# Substitutions in a minibinder against a Hint domain-containing protein

The target is a Hedgehog/Intein (Hint) domain-containing protein from Alphaproteobacteria.

Target sequence: MTNPFTNRVSSLSGPARDIAPVTPSDTADLPDAAIGLYVEAGGTVVLTTVRGQMRTVDVADFTILPVGVLRVHATGTTAAGIHAMVLA

Starting minibinder, 93 residues: SIHELYATFFGVLLDILKRASRGSPKFAKVFNEVYGEEVGKGPTPFNYFVAYQKLRKFFDENREDLPKRKQESLENLLNYIEGEFEIFFALIQ

This is the structural model for those sequences.
């Protein structure tokens, strides 16, 4: 019997081992690159991806954003309760 | 081992779900009871999955107690978590 899940797109970054609160900063990167963000109170998140691209995304409450993130910027970010999901 | 890796990950995911439930006292109470019961047996992927299933059932039966926007957001989180369990079970087959 073929496993119906073998064709699903899975996470390519591996599972997170921890989450840590983020203090958004226009000048400092996260202590460890995040493999995703958890956002408790929705709004706008301005972030720099691990590929170095600055992106602005709107997220709902309780969102897991499965994107590699180097920095969450303070300017333009209105979401709250932002947590970095990390491998470290 | 893959089981140890995913036990840690599901622990993170259920902690996220716990945080999301804090804004709803009824849901927070049930989350704490189910989490304590199932994780008390051991922090294994299977026990986390049983906890998830009970919480999903409770959500499905009581979702109308939440504002529509919160229902949708919490359902999206639950669906994400379910997807990660599906990936895990596919990996261990």
């Amino acid at each position: 019997m073929t496993n119906p899940f073998t064709n699903r797109v899975s996470s390519l970054s591996g599972p997170a081992r921890d989450i840590a609160p983020v203090t958004p900063s226009d000048t400092a990167d996260l202590p460890d690159a995040a493999i995703g963000l958890y956002v408790e109170a929705g709004g706008t998140v301005v972030l720099t991806t691990v590929r170095g691209q600055m992106r602005t995304v709107d997220v709902a409450d309780f969102t897991i954003l499965p994107v590699g993130v180097l920095r969450v910027h303070a300017t333009g970010t209105t979401a709250a309760g932002i947590h970095a999901m990390v491998l470290a | 081992s893959i089981h140890e890796l995913y036990a840690t990950f599901f622990g993170v995911l259920l902690d996220i779900l716990k945080r999301a439930s804090r804004g709803s006292p009824k849901f927070a109470k049930v989350f704490n009871e189910v989490y304590g019961e199932e994780v008390g047996k051991g922090p294994t992927p299977f026990n986390y999955f049983v906890a998830y299933q009970k919480l999903r059932k409770f959500f499905d039966e009581n979702r109308e107690d939440l504002p529509k926007r919160k229902q949708e957001s919490l359902e999206n989180l639950l669906n994400y978590i379910e997807g990660e369990f599906e990936i895990f079970f596919a990996l261990i087959q």

All structures and binding changes described here are computational predictions, not laboratory measurements.

## E86I + Q93H

With E86I + Q93H, predicted binding goes down relative to the starting design, which is retained. Neither binder E86 in helix 4 nor Q93 at the C-terminus has a stable target contact beforehand. The variant cannot be placed reliably on the target, so contacts do not explain the decline.

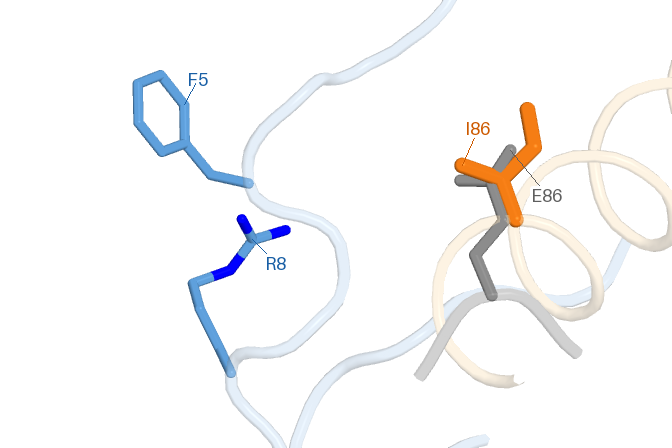
Binder E86I with target F5 and R8; close-ups show the old side chain in gray, the new one in orange and target residues in blue. In every panel, a dashed line is a polar contact in that particular model; the discussion ignores those that don't recur across predictions.

## S73G

The predicted effect of S73G on binding is strongly favorable. Binder S73, in helix 4, rests against target D61 and F62, whereas glycine only grazes them, and binder R69 gains a salt bridge to target D61. Removing the side chain may let the helix settle where these opposite charges can pair. S73G is carried forward.

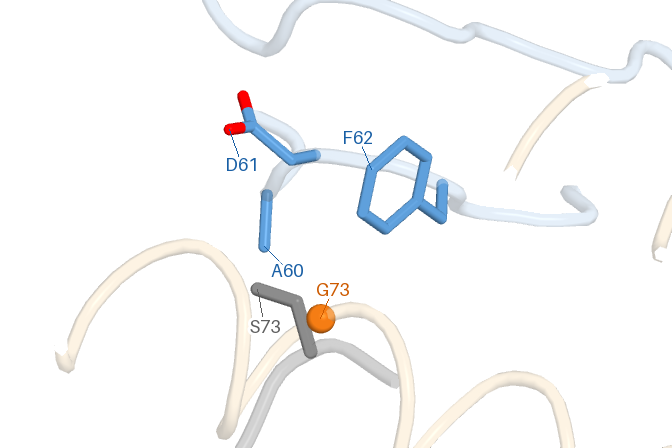
Binder S73G with target A60, D61 and F62.

## L5M + S21F

Against the target, the L5M + S21F variant is predicted to perform better than the best design so far. In binder helix 1, M5 lies against target P15 as leucine did, and position 21 has no lasting contact before or after. Binder I16 loses a contact with target I64. Flexible methionine may fit the proline ring better, but neither substitution is tested alone. Both are kept.

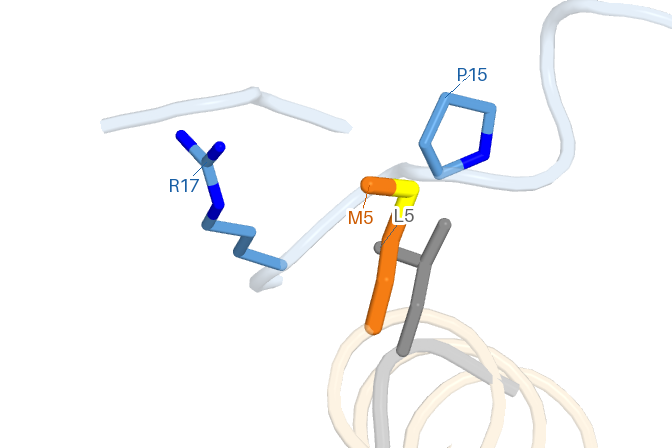
Binder L5M with target P15 and R17.

## I16Y

Compared with the best design so far, I16Y is predicted to bind far worse. Binder I16, in helix 1, nestles against a hydrophobic patch formed by target strand residues I19, Y38 and M85. With tyrosine, no dependable binding arrangement emerges. The patch plausibly suits a compact aliphatic group and lacks room for a long ring with a polar tip. I16 stays.

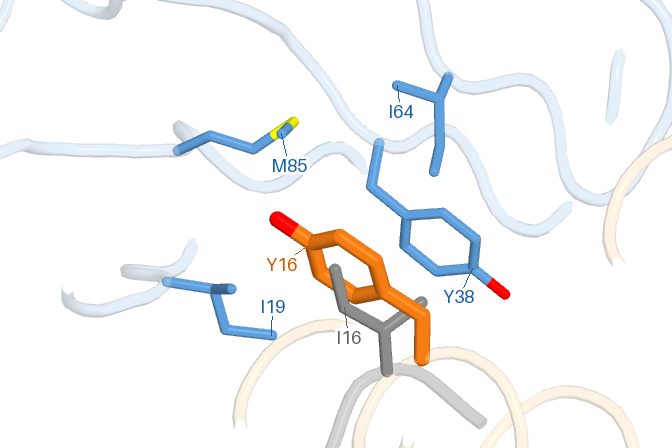
Binder I16Y with target I19, Y38, I64 and M85.

## A20I + I87L

The computed verdict on A20I + I87L is strongly detrimental. Binder position 20, in helix 1, contacts target F62 with either side chain, while position 87 in helix 4 has no stable contact in either form. Binder R19 gains a salt bridge to target E40, but binder I16 loses target M85. Extra bulk at position 20 may displace helix 1, although I87L could also contribute. Neither is kept.

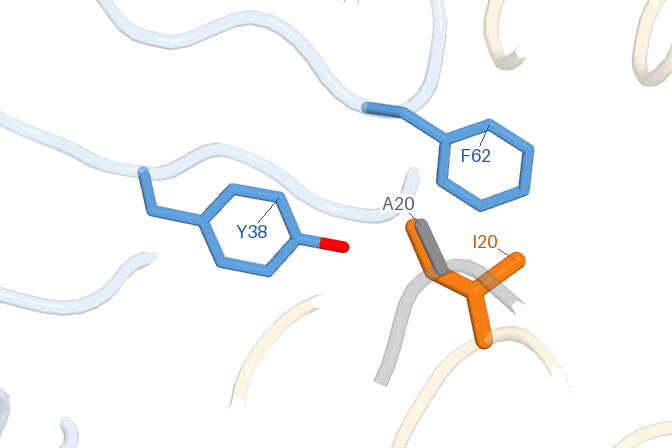
Binder A20I with target Y38 and F62.

## E84V

With E84V, predicted binding falls below that of the best design so far. Neither glutamate nor valine at this helix 4 position holds a target contact, and binder I16 regains target I64, so the contacts leave the loss unexplained. Valine's lower helix propensity is one possible factor. E84 is retained.

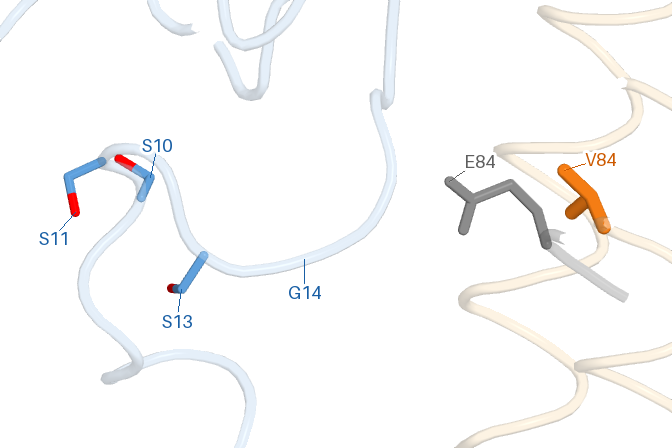
Binder E84V with target S10, S11, S13 and G14.

## T8F

The modelled effect of T8F on binding is strongly unfavorable. Binder T8, in helix 1, lies against target R17, and phenylalanine keeps that partner, so no lost contact accounts for the drop. Aromatic rings can stack on arginine, but the space here may suit only a smaller side chain. The substitution is discarded.

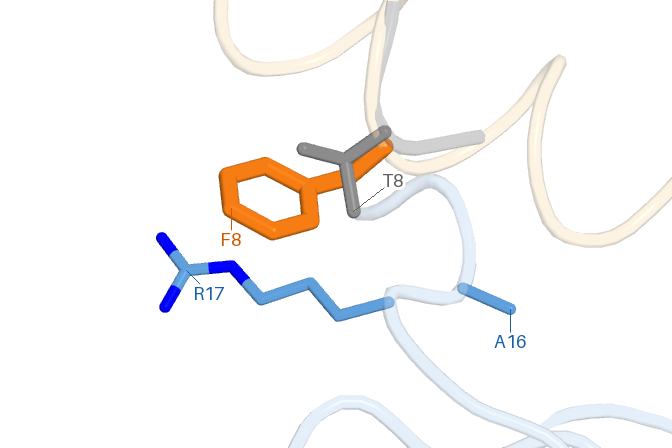
Binder T8F with target A16 and R17.

## A20V

The A20V variant is expected to perform worse against the target than the best design so far. Valine preserves the contact with target F62, but binder I16 again loses target M85, as it does with A20I + I87L. This single substitution supports the inference that a branched side chain at binder position 20 pushes the neighboring helical turn out of place. Alanine stays.

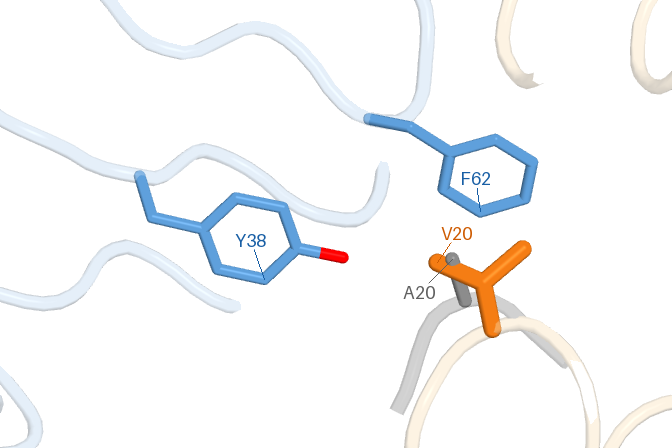
Binder A20V with target Y38 and F62.

## T8S + E84K

Relative to the best design so far, T8S + E84K is predicted to bind worse. Binder S8 gives up threonine's contact with target R17 and only brushes target A16, while binder position 84 still has no regular partner. Threonine's methyl group may supply useful packing, but its loss cannot be separated from the charge reversal at position 84. Both substitutions are dropped.

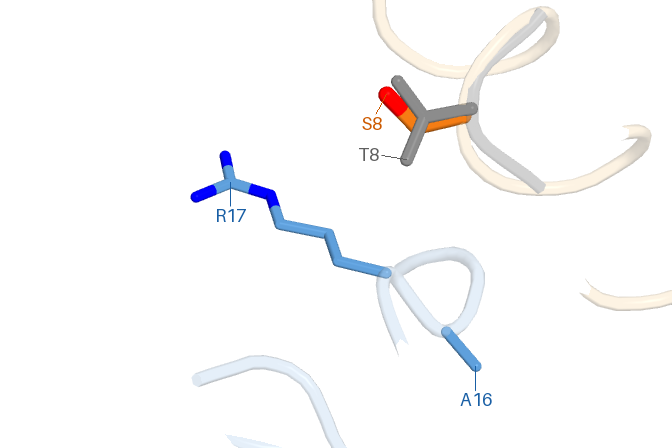
Binder T8S with target A16 and R17.

## F9R + I16V

F9R + I16V is computed to be highly detrimental to binding. In binder helix 1, F9 covers target loop residues P15 and A16, whereas arginine reaches only P15. Binder V16 keeps target I19 and Y38 but trades M85 for I64, and binder V12 shifts from target D18 to A16. A charge on a nonpolar loop and a shorter side chain on the hydrophobic patch could each disturb the helix's fit. Neither is adopted.

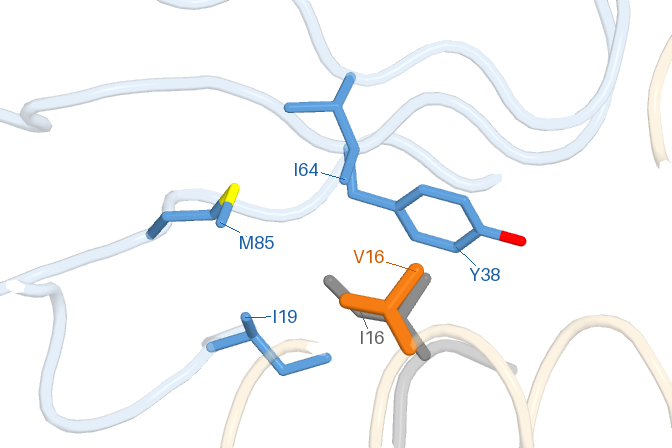
Binder I16V with target I19, Y38, I64 and M85.

## R69A

With R69A, predicted binding goes down. Binder R69, in helix 4, forms the salt bridge to target D61 that appears with S73G, and the short, uncharged alanine makes no persistent contact. Because this is the only substitution, it suggests that the charge pair contributes to the interface. R69 remains.

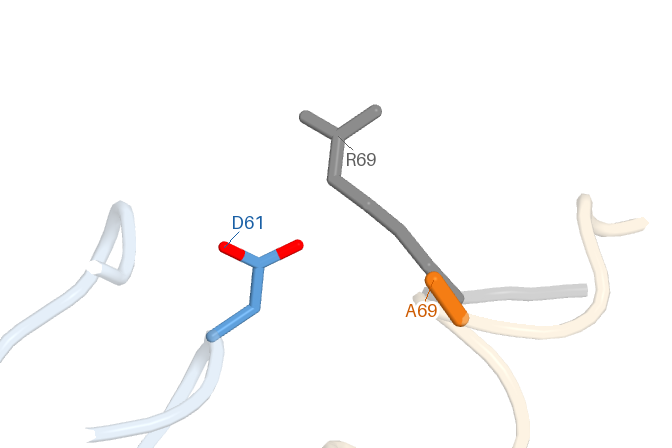
Binder R69A with target D61.

## G73L

The predicted effect of G73L on binding is strongly unfavorable. Where binder G73 only skims target D61 and F62, leucine presses against both and against target A60, and the salt bridge from binder R69 to target D61 disappears. The added contact probably acts as a wedge, consistent with glycine also outperforming serine here. G73 is retained.

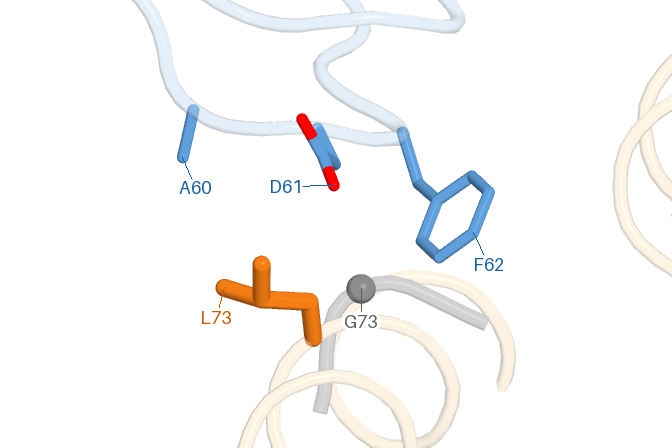
Binder G73L with target A60, D61 and F62.

## T8W + R69N

Against the target, T8W + R69N is modelled to perform far worse than the best design so far. Binder W8 still meets target R17, but binder N69 replaces the salt bridge to target D61 with a marginal contact. T8F and R69A each lower predicted binding alone, so both the large ring and the missing charge may contribute. The pair is discarded.

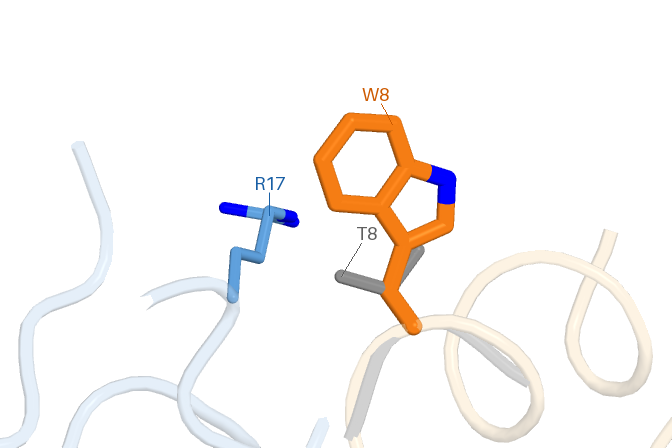
Binder T8W with target R17, the old binder superimposed on the new pose.

## K70Q + Y80I

Compared with the best design so far, K70Q + Y80I is predicted to bind worse. In binder helix 4, K70 by now forms a salt bridge to target D61 and lies against target F62; neutral glutamine keeps only the F62 contact. Binder Y80 rests on target I64, which the shorter isoleucine scarcely reaches. Either loss could explain the result, and neither substitution is kept.

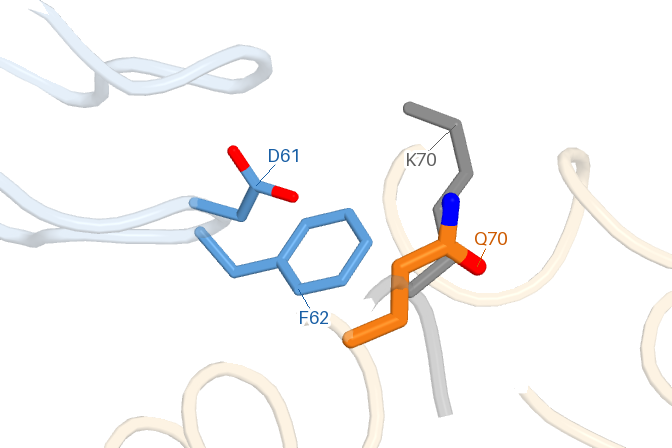
Binder K70Q with target D61 and F62.

## F9V + R69M

The computed verdict on F9V + R69M is strongly detrimental. Binder V9 holds target P15 but loses A16, as arginine does at this position. Binder M69 is long but uncharged, and has only a glancing contact with target D61 in place of the salt bridge. Reduced loop coverage and the lost charge pair probably both matter. The best design so far is unchanged.

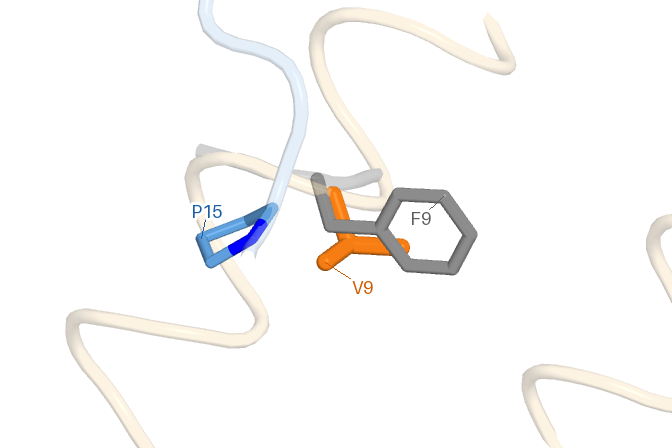
Binder F9V with target P15, the old binder superimposed on the new pose.

## F9Y + G23V

With F9Y + G23V, predicted binding rises above that of the best design so far. Binder Y9 preserves the aromatic ring and its contacts with target P15 and A16. Further along helix 1, V23 reaches target F62 where glycine had no stable contact, and binder K70 adds packing against target D61. The new hydrophobic contact is a plausible source of the gain, although the tyrosine may contribute too. Both are carried forward.

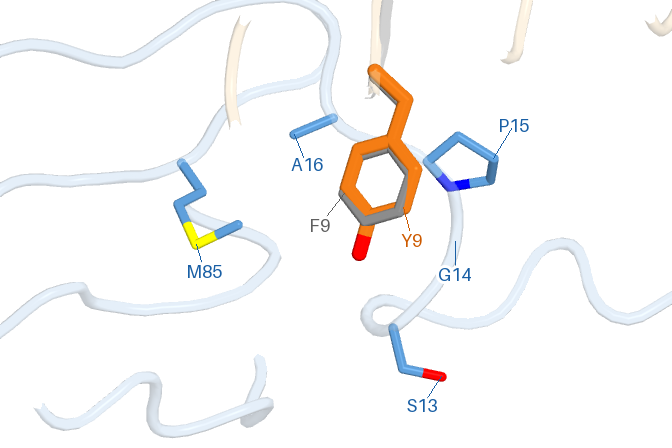
Binder F9Y with target S13, G14, P15, A16 and M85.

## L74M

The predicted effect of L74M on binding is essentially neutral. Leucine and methionine at this helix 4 position both sit against target F62. Binder R19 gains contact with target Y38, while binder R69 loses its packing against target D61. The site appears to accept either of these similarly sized hydrophobic residues, and L74 stays.

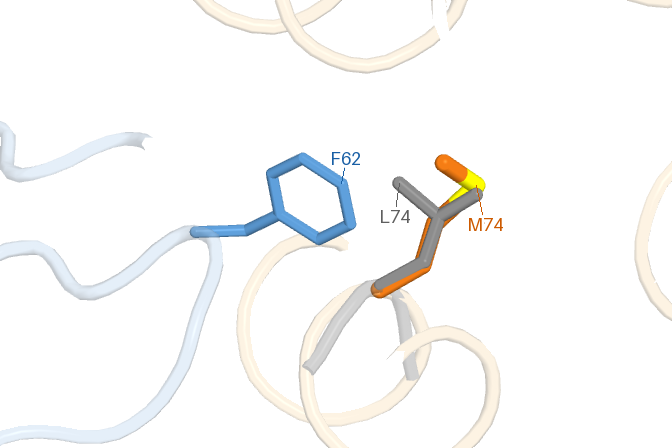
Binder L74M with target F62.

## V12Y + L77W

The V12Y + L77W variant is predicted to perform far worse against the target than the best design so far. Binder V12 in helix 1 contacts target R17 and D18, and binder L77 in helix 4 contacts target F62 and I64. The variant's placement is too uncertain to assign new contacts. Either large ring may overfill its site, and neither is kept.

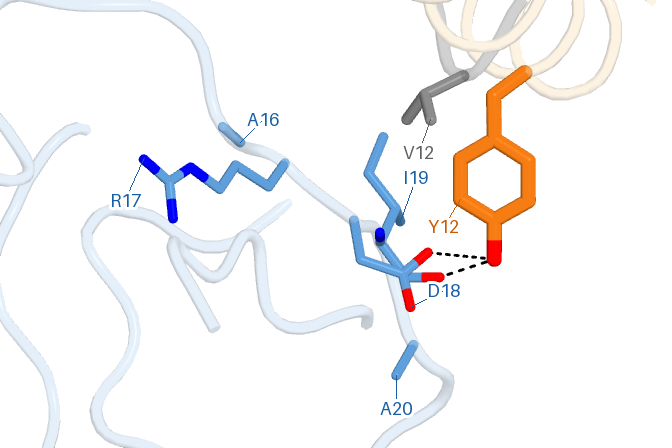
Binder V12Y with target A16, R17, D18, I19 and A20.

## The final design: L5M + F9Y + S21F + G23V + S73G

The best design overall carries these five substitutions. It has a confidently modelled interface and is predicted to bind far better than the starting design.

Final sequence: SIHEMYATYFGVLLDILKRAFRVSPKFAKVFNEVYGEEVGKGPTPFNYFVAYQKLRKFFDENREDLPKRKQEGLENLLNYIEGEFEIFFALIQ

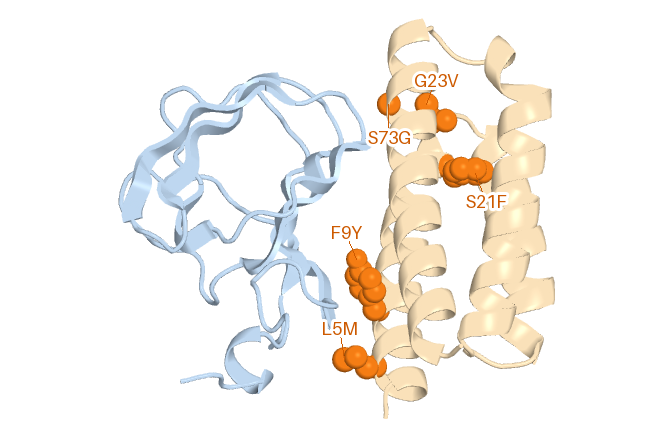
The final complex, with the target in pale blue, the binder in pale orange and side chains that differ from the start as orange spheres.

## What this target wants from a binder

Binder helices 1 and 4 carry the interface. On helix 1, the predictions favor an aromatic residue at position 9 spanning target P15 and A16, with binder M5 and Y6 also against P15. Modest branched side chains suit the target's strands: binder T8 on target R17, binder V12 on target R17 and D18, and binder I16 on target I19, Y38 and M85. In the final model, binder R19 adds a salt bridge to target E40 and a hydrogen bond to target H83, although no variant tests it directly.

Around target F62, the predictions favor hydrophobic contact from binder A20, V23, L74 and L77, with methionine tolerated at 74 and binder L77 and Y80 covering target I64. Small size appears important at two binder positions, with alanine preferred at 20 and glycine at 73. Long, positive side chains at binder positions 69 and 70 pair with target D61, and R69 also hydrogen-bonds to the backbone of target G42.

The predictions argue against added bulk at binder positions 20 and 73, aromatic rings at 8 and 16, and loss of the charge at 69. Evidence against shortening 8, 16 or 80, removing the ring at 9, neutralizing 70, or enlarging 12 and 77 comes only from paired substitutions. Positions without stable target contacts also call for caution, since E84V alone lowers predicted binding.